# Side-chain swaps in a minibinder against a bacterial serine/threonine phosphatase

The target is a serine/threonine-protein phosphatase from a Geodermatophilaceae bacterium, possibly one domain of the full protein. Its site combines helices and loops that present hydrophobic, basic and acidic side chains.

Target sequence: MTSPSPAIAERWRVGAHSLLGARRGTNMDAFVLLPAEGIVVLADGMGSTRRGGEAARWAVQQFAEELAATQVRDESAVNGTVAAVQQRLVAEFAVQGALTGATTLCAVVADGDELLIVNLGDSRCHLLHDGGLLALTTDHTVAAHLVAVGAAEPDSPLARRTANHLRRYLGNPAGATADVTRHRLAATDAVLLSTDGVHGVLTVDQMTDIMLADHDPELTARRLVVAAVAAGGTDDATALVLRPVG

The starting minibinder has 92 residues: MTRKEADKKLEELAKKLKDGKLTKEELIEEVKKVLIEYKGDRDIEVIDVSINGDPDNRLLVFDVPKSNMVALFDLKGGTVSFIPWKGKDEDN

Backbone model:
């Protein structure tokens, strides 16, 4: 019945690169890579407070530690982990009843020969398959909601002006439930996790070209982030790249 | 005013609209009052769009740019949500 596939480290090489945005005192993006545990997680800290980066760093560590301790890696376990992290984030970052930090969460979690893709917010996961880069996540923004309900066209002025208003994120009392989807990938597929400092600046074609140019995941992640800065990006920019071994 | 107090006031307005106790124009003015009391920003743009091309299924987008906030009001469903901007760092 079980078809154990190797942990991410046995099937994938993982590379990461992150740069502080031009107008930031601290990088509010955070990530944890536990490829031997089958966990790669990314967070983009948010809010008007200085503690957004602390929230992001705390959340990726808590999610990775909690999930790594879980014996069964299914959708229920992932959802339970997100709920626990949400509850503890509120407890850890509340000051006199006001939340001082919040964050997105986007993760890849190995379960046998499949990957669970976890998304809460507007960080993204893309699949590189047959020379094309396909989104595996849907942003939890006002823009994405308006498009989904037919109230705005993609790339319309309304969609652009609402692209950075998050409807779901860790720390949101109105919504911290993640999307959890399951994918079986071909042996040659690669995976990209990114914050909007990358995918909000580069087109899908630009990201695809960089993903296709080299098989080194660390170099690819660096090139994505550097390209975003060169294209005028001013936000913190982070990319995590998973490539097949061999 | 706290976020929770603002949410409660907007929910009360949504109920009044659903009960026929407010016109759309009255709702818009009352929502603006709540948003102004919550954030203090008086420059509020209201954008009225249809859902799925249905002229009777309206969504109001209240854009509060100086406060980096959006409120969405689904007129047919009588529901409302506050949606913050992802955030800005005040380092400079």
């Amino acid at each position: 019945m079980t078809s154990p596939s190797p942990a991410i480290a046995e099937r994938w090489r993982v590379g990461a690169h992150s740069l502080l945005g031009a107008r930031r005192g601290t990088n509010m993006d955070a990530f944890v890579l536990l490829p031997a545990e089958g966990i790669v997680v990314l967070a983009d800290g948010m809010g008007s407070t200085r503690r957004g980066g602390e929230a992001a760093r705390w959340a990726v560590q808590q999610f990775a530690e909690e999930l790594a301790a879980t014996q069964v890696r299914d959708e229920s376990a992932v959802n339970g982990t997100v709920a626990a992290v949400q509850q503890r984030l509120v407890a850890e970052f509340a000051v006199q009843g006001a939340l001082t930090g919040a964050t997105t969460l986007c993760a890849v979690v190995a379960d046998g020969d499949e990957l669970l893709i976890v998304n809460l917010g507007d960080s993204r996961c893309h699949l590189l398959h047959d020379g094309g880069l396909l989104a595996l996540t849907t942003d939890h923004t006002v823009a994405a909601h308006l498009v989904a309900v037919g109230a705005a066209e993609p790339d319309s002025p309304l969609a652009r002006r609402t692209a950075n208003h998050l409807r779901r994120y860790l720390g949101n009392p109105a919504g911290a439930t993640a999307d959890v989807t399951r994918h079986r990938l071909a042996a040659t597929d690669a995976v990209l996790l990114s914050t909007d400092g990358v995918h909000g600046v580069l087109t899908v074609d630009q990201m695809t070209d960089i993903m296709l140019a080299d098989h080194d995941p660390e170099l690819t992640a660096r090139r994505l982030v550097v390209a975003a800065v060169a294209a005028g990006g001013t936000d913190d920019a982070t990319a995590l790249v998973l490539r097949p071994v061999g | 005013m706290t976020r929770k107090e603002a949410d409660k006031k907007l929910e009360e307005l949504a109920k009044k609209l659903k009960d026929g106790k407010l016109t759309k124009e009255e709702l818009i003015e009352e929502v603006k009052k709540v948003l102004i009391e919550y954030k203090g920003d008086r420059d509020i743009e209201v954008i009225d769009v249809s859902i799925n091309g249905d002229p009777d299924n309206r969504l109001l987008v209240f854009d509060v740019p100086k406060s980096n906030m959006v409120a969405l009001f689904d007129l047919k469903g009588g529901t409302v949500s506050f949606i913050p901007w992802k955030g800005k760092d005040e380092d400079n």

All structures and binding outcomes described here come from prediction rather than experiment. Each step makes one swap in the binder and is compared with the template, the best design so far.

## Glycine 53 to proline

The binder's Gly53 lies in a loop and grazes the target's Gly150. With proline, computed binding drops sharply, and the swap is discarded. The variant cannot be placed reliably on the target; perhaps the loop needs a backbone shape that proline's ring forbids.

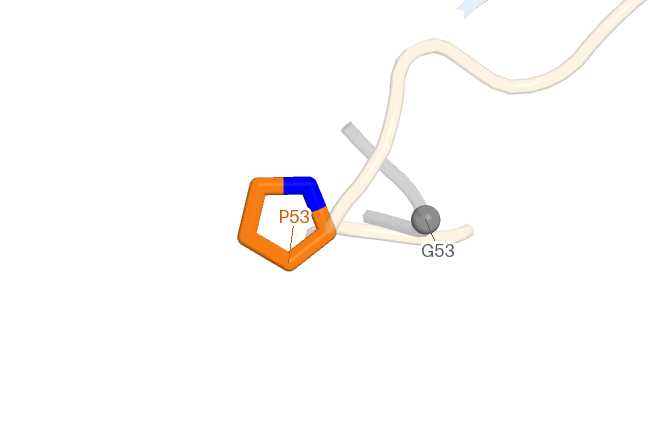
Glycine 53 to proline, overlaid on the template's pose, with the old residue gray and the new orange; target residues, blue in other close-ups, are too distant to appear. These views use one predicted model apiece and draw its polar contacts as dashes; the discussion ignores those that don't recur across predictions.

## Glutamate 45 to leucine

On the first strand, Glu45 forms a salt bridge with the target's Arg161. The leucine variant scores level with the template, which stays. Leu45 makes no lasting contact, but the binder's Asp63, already paired with Arg161, now also packs against it and may compensate.

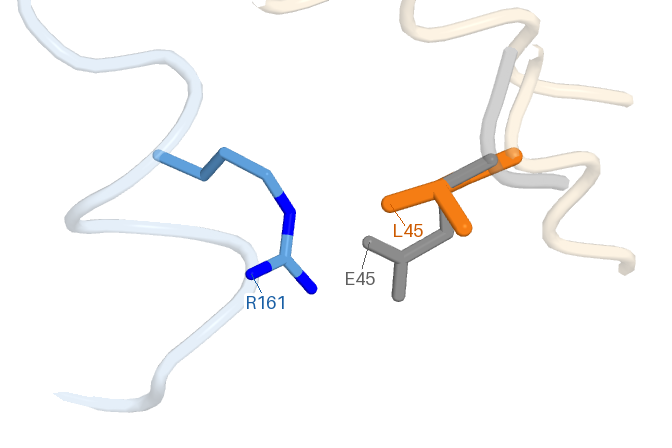
Glutamate 45 to leucine, beside the target's Arg161.

## Aspartate 91 to glutamate

Asp91, in the binder's tail, has no regular partner. Lengthening it leaves computed binding about the same, and aspartate remains. Glu91 reaches the target's Arg23, and binder residues 85 and 86 gain hydrogen bonds to the target's Ser48, apparently without net benefit.

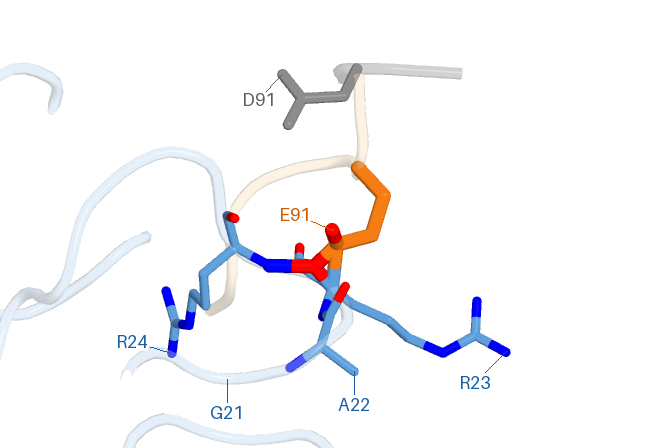
Aspartate 91 to glutamate, with target residues Gly21 to Arg24.

## Serine 50 to threonine

Ser50, on the first strand, brushes the target's Gly150 and Ala151. The modelled interface is essentially unchanged by this step, so serine stays. Threonine touches the same pair just as lightly, suggesting that its extra methyl group finds little to bury against.

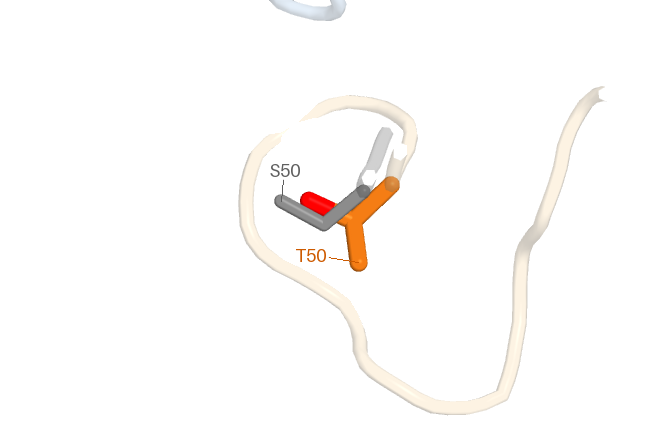
Serine 50 to threonine, with no target residue near enough to show.

## Tryptophan 85 to tyrosine

The loop residue Trp85 rests against the target's Asn164 and His165. Tyrosine scores below the template and is dropped. No dependable pose emerges, so contacts cannot explain the loss.

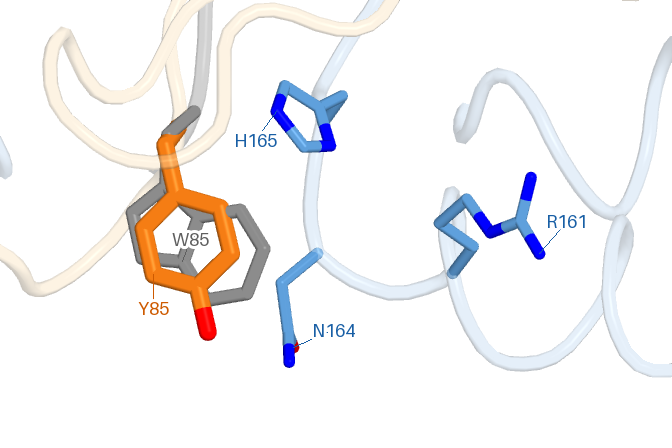
Tryptophan 85 to tyrosine, near the target's Arg161, Asn164 and His165.

## Glutamate 45 to aspartate

This swap shortens the acid that pairs with the target's Arg161. Computed binding holds steady, and the template is retained. Asp45 loses the salt bridge, while the binder's Lys88 approaches the like-charged target Arg24. Together with the leucine result, this suggests that the bridge is dispensable.

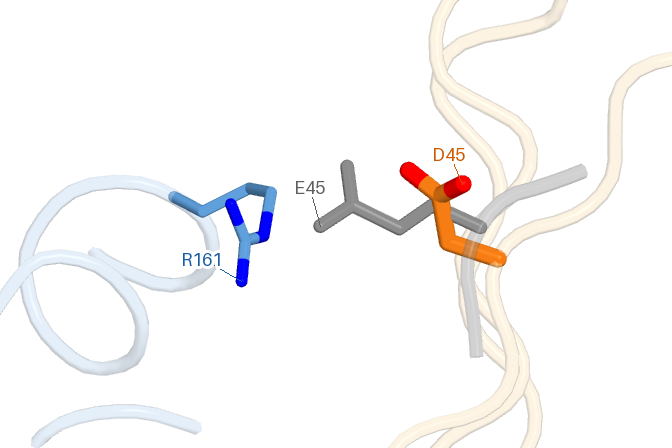
Glutamate 45 to aspartate, beside the target's Arg161.

## Tryptophan 85 to threonine

A small polar side chain replaces the indole lying against the target's Asn164 and His165. The variant scores about level and is not adopted. Thr85 keeps only the His165 contact, so a large ring appears unnecessary.

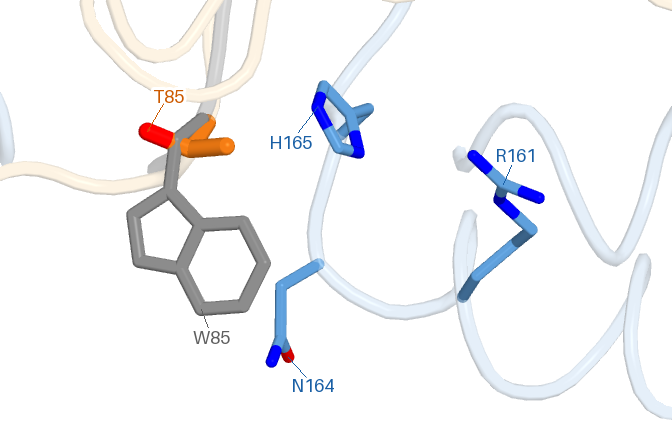
Tryptophan 85 to threonine, with the target's Arg161, Asn164 and His165.

## Tryptophan 85 to histidine

The same indole, beside the target's Asn164 and His165, now becomes an imidazole. The modelled interface improves, and His85 enters the template. Both contacts persist. A compact polar ring may fit these polar neighbours better than tryptophan or tyrosine, while covering more of them than threonine.

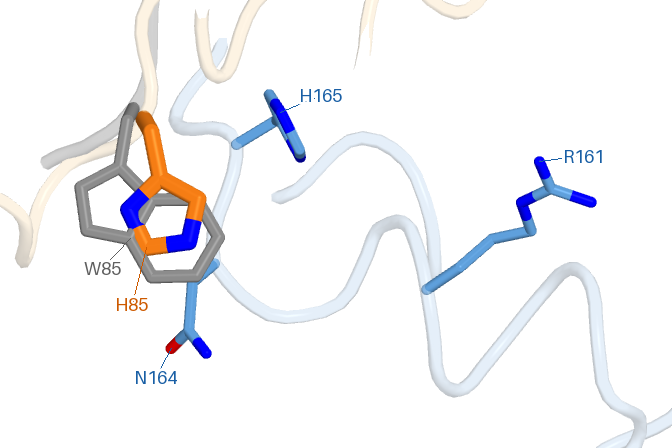
Tryptophan 85 to histidine, with the target's Arg161, Asn164 and His165.

## Glutamate 90 to aspartate

Glu90, in the tail, makes no persistent contact. Aspartate scores on a par with the His85 template and is set aside. It skims the target's Ser48 and Thr49, and the binder's Asp91 settles against Thr49, but these additions seem to matter little.

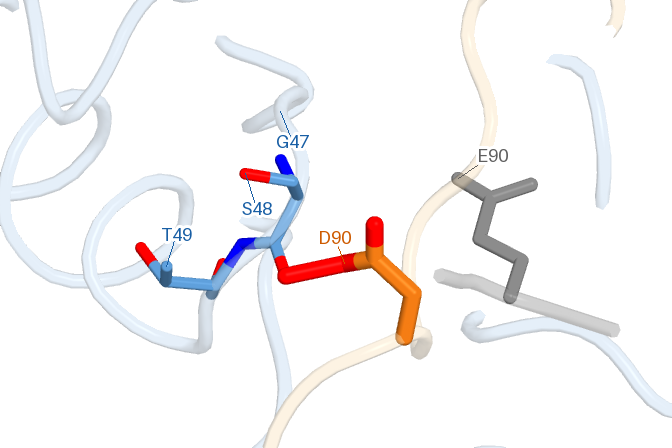
Glutamate 90 to aspartate, near the target's Gly47, Ser48 and Thr49.

## Valine 49 to tryptophan

Val49, on the first strand, packs against the target's Ala151. Computed binding hardly moves with tryptophan, and valine is kept. The pose shifts, however, leaving Trp49 without a stable partner. The binder loses Glu45's salt bridge and the contacts of Ile51 and Asn52 with the target's Val149. In exchange, its Val61 meets the target's Leu146 and Leu158, and its Pro84 meets the target's Met46. Gains and losses plausibly cancel.

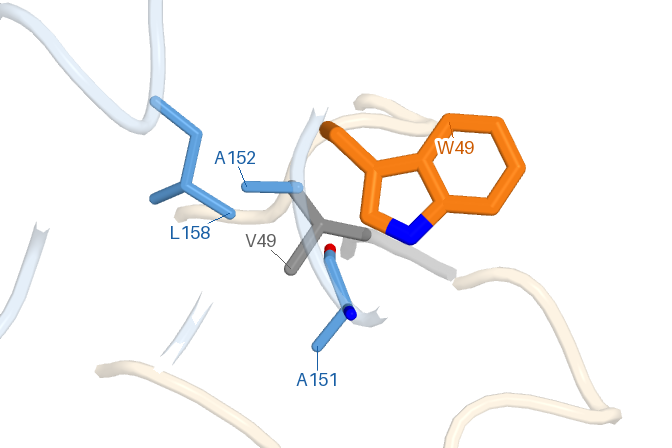
Valine 49 to tryptophan, with the target's Ala151, Ala152 and Leu158.

## Asparagine 52 to valine

The loop residue Asn52 shares a backbone hydrogen bond with the target's Val149. Valine scores far below the template and is rejected. The bond survives, and Val52 even adds packing against the target's Gly150, so the contacts do not account for the fall. A β-branched side chain may strain this loop.

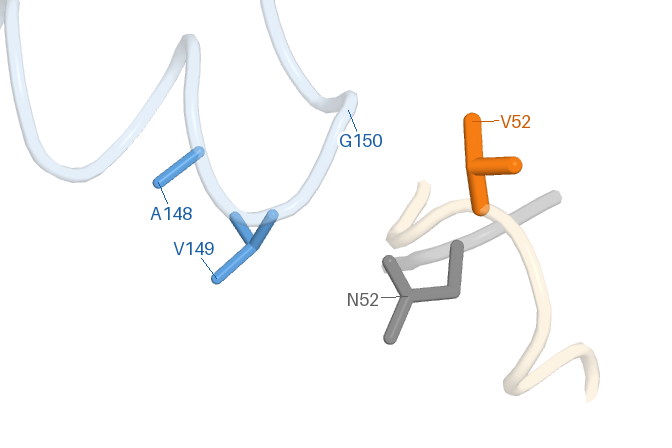
Asparagine 52 to valine, beside the target's Ala148, Val149 and Gly150.

## Valine 49 to isoleucine

This step adds one carbon to the side chain facing the target's Ala151. The modelled interface deteriorates, so valine stays. Ile49 still touches Ala151 and gains no partner. Extra bulk may crowd this spot, a cost that the tryptophan variant perhaps escapes by shifting.

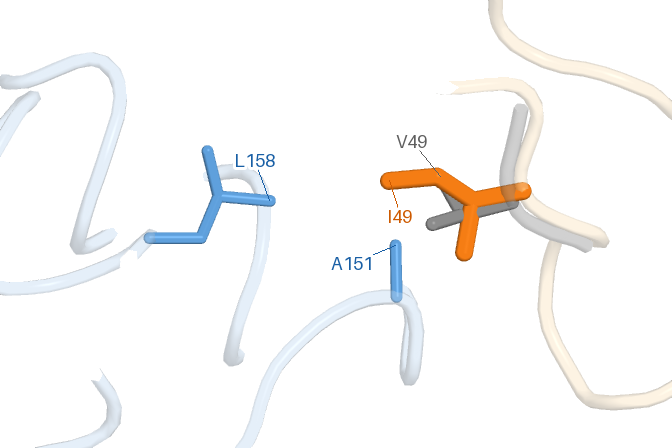
Valine 49 to isoleucine, with the target's Ala151 and Leu158.

## Glutamate 90 to arginine

Here the charge is reversed at Glu90, which has no steady partner. Computed binding goes up, and Arg90 joins His85 in the template. The arginine only grazes the target's Arg23, while the binder's Lys86 gains packing against the target's Asn164. The benefit may be indirect: a less acidic tail could seat the neighbouring loop better.

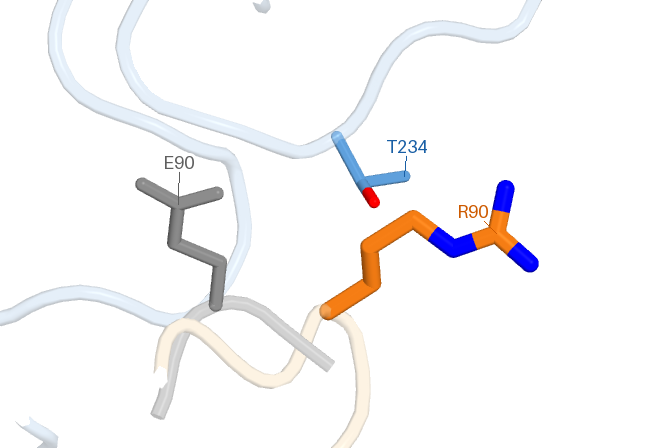
Glutamate 90 to arginine, with the target's Thr234.

## Valine 70 to leucine

On the third strand, Val70 contacts the target's His165. Leucine scores below the template and is not carried forward. It retains His165 and also reaches the target's Val142 and Thr162, so the longer side chain may be crowding a space that valine already fills adequately.

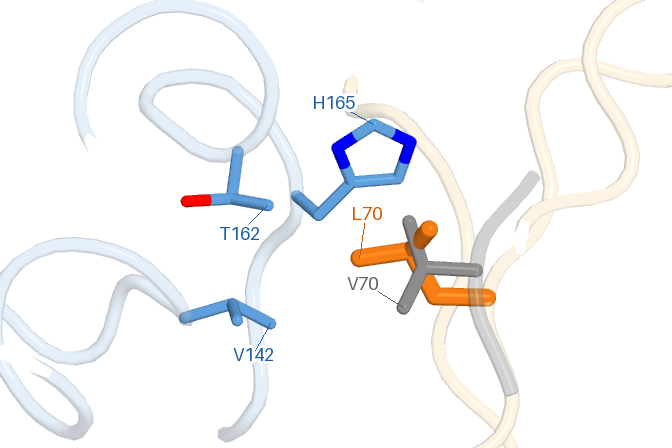
Valine 70 to leucine, among the target's Val142, Thr162 and His165.

## Asparagine 52 to lysine

Asn52, bonded through its backbone to the target's Val149, receives a long, flexible side chain. The variant scores above the template and replaces it. Lys52 keeps the bond without adding contacts, and the binder's Lys88 leaves the target's Arg24. Neither observation explains the gain, although lysine, unlike valine, is unbranched and may suit the loop's shape.

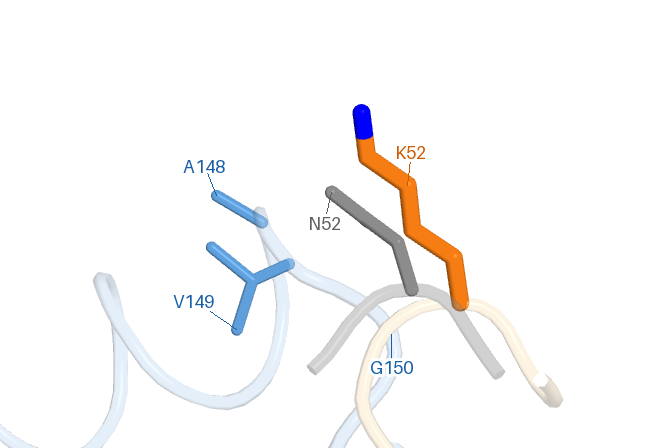
Asparagine 52 to lysine, beside the target's Ala148, Val149 and Gly150.

## Methionine 69 to threonine

Met69, on the third strand, lightly touches the target's His165. With threonine, computed binding goes down, and methionine is retained. The faint contact is unchanged, so the cause may lie in the binder's own packing.

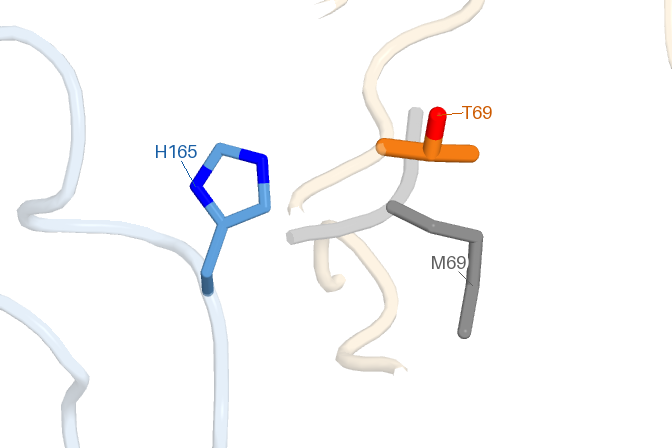
Methionine 69 to threonine, near the target's His165.

## Arginine 90 to glutamate

This swap restores the original residue at position 90, where arginine has no lasting contact in the current template. The modelled interface deteriorates greatly, and Arg90 stays. Glu90 also lacks a partner, while the binder's Asp89 now packs against the target's Ser48 and hydrogen-bonds to its backbone. Direct contacts offer little explanation; the tail's charge or conformation may be responsible.

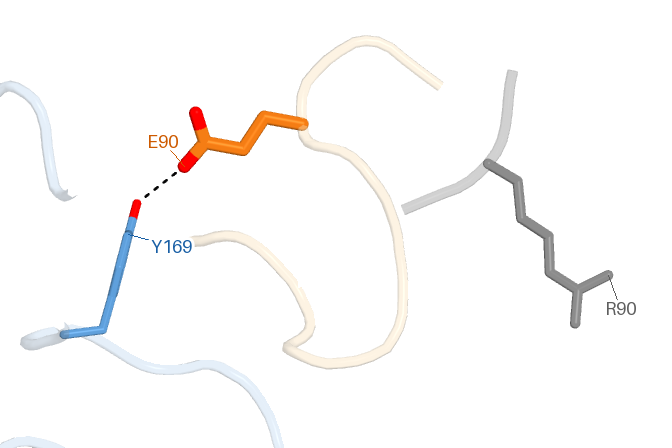
Arginine 90 to glutamate, with the target's Tyr169.

## The design with Lys52, His85 and Arg90

The best design combines asparagine 52 to lysine, tryptophan 85 to histidine and glutamate 90 to arginine. It scores far above the start, and its interface is predicted with confidence.

Final sequence: MTRKEADKKLEELAKKLKDGKLTKEELIEEVKKVLIEYKGDRDIEVIDVSIKGDPDNRLLVFDVPKSNMVALFDLKGGTVSFIPHKGKDRDN

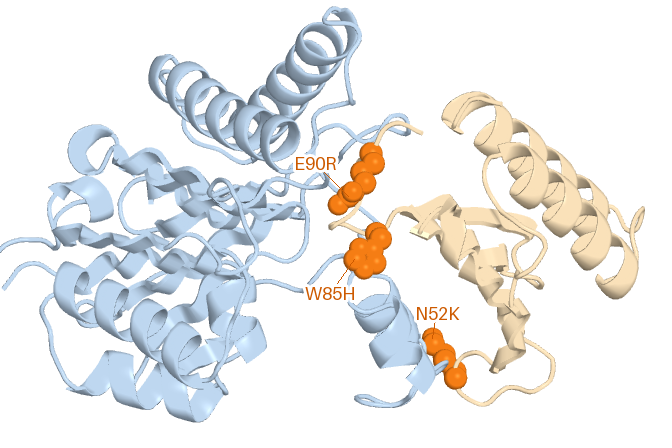
The final complex, with the target pale blue, the binder pale orange and the swapped side chains as orange spheres.

The predictions favor a binder that lays aliphatic side chains across the site: Ile47 on the target's Leu158 and Arg161, Val49 on Ala151, Ile51 on Val149, Val70 on His165, Leu72 on Val142, and Ile83 against Val142 and His165 to Arg167. Backbone hydrogen bonds join binder residues 52 and 84 to the target's Val149 and Leu166, respectively. The binder's Lys86 pairs with the target's Asp122 and Asp196, and its Asp63 with Arg161. Of these binder positions, only 49, 52 and 70 are tested by swaps.

Computed binding is best served by compact valines at 49 and 70, lysine at 52, glycine at 53, methionine at 69, histidine at 85 and arginine at 90, while positions 45, 50 and 91 tolerate the swaps tried. The predictions disfavor proline at 53, valine at 52, slightly larger aliphatic residues at 49 or 70, threonine at 69, tyrosine at 85 and an acid at 90.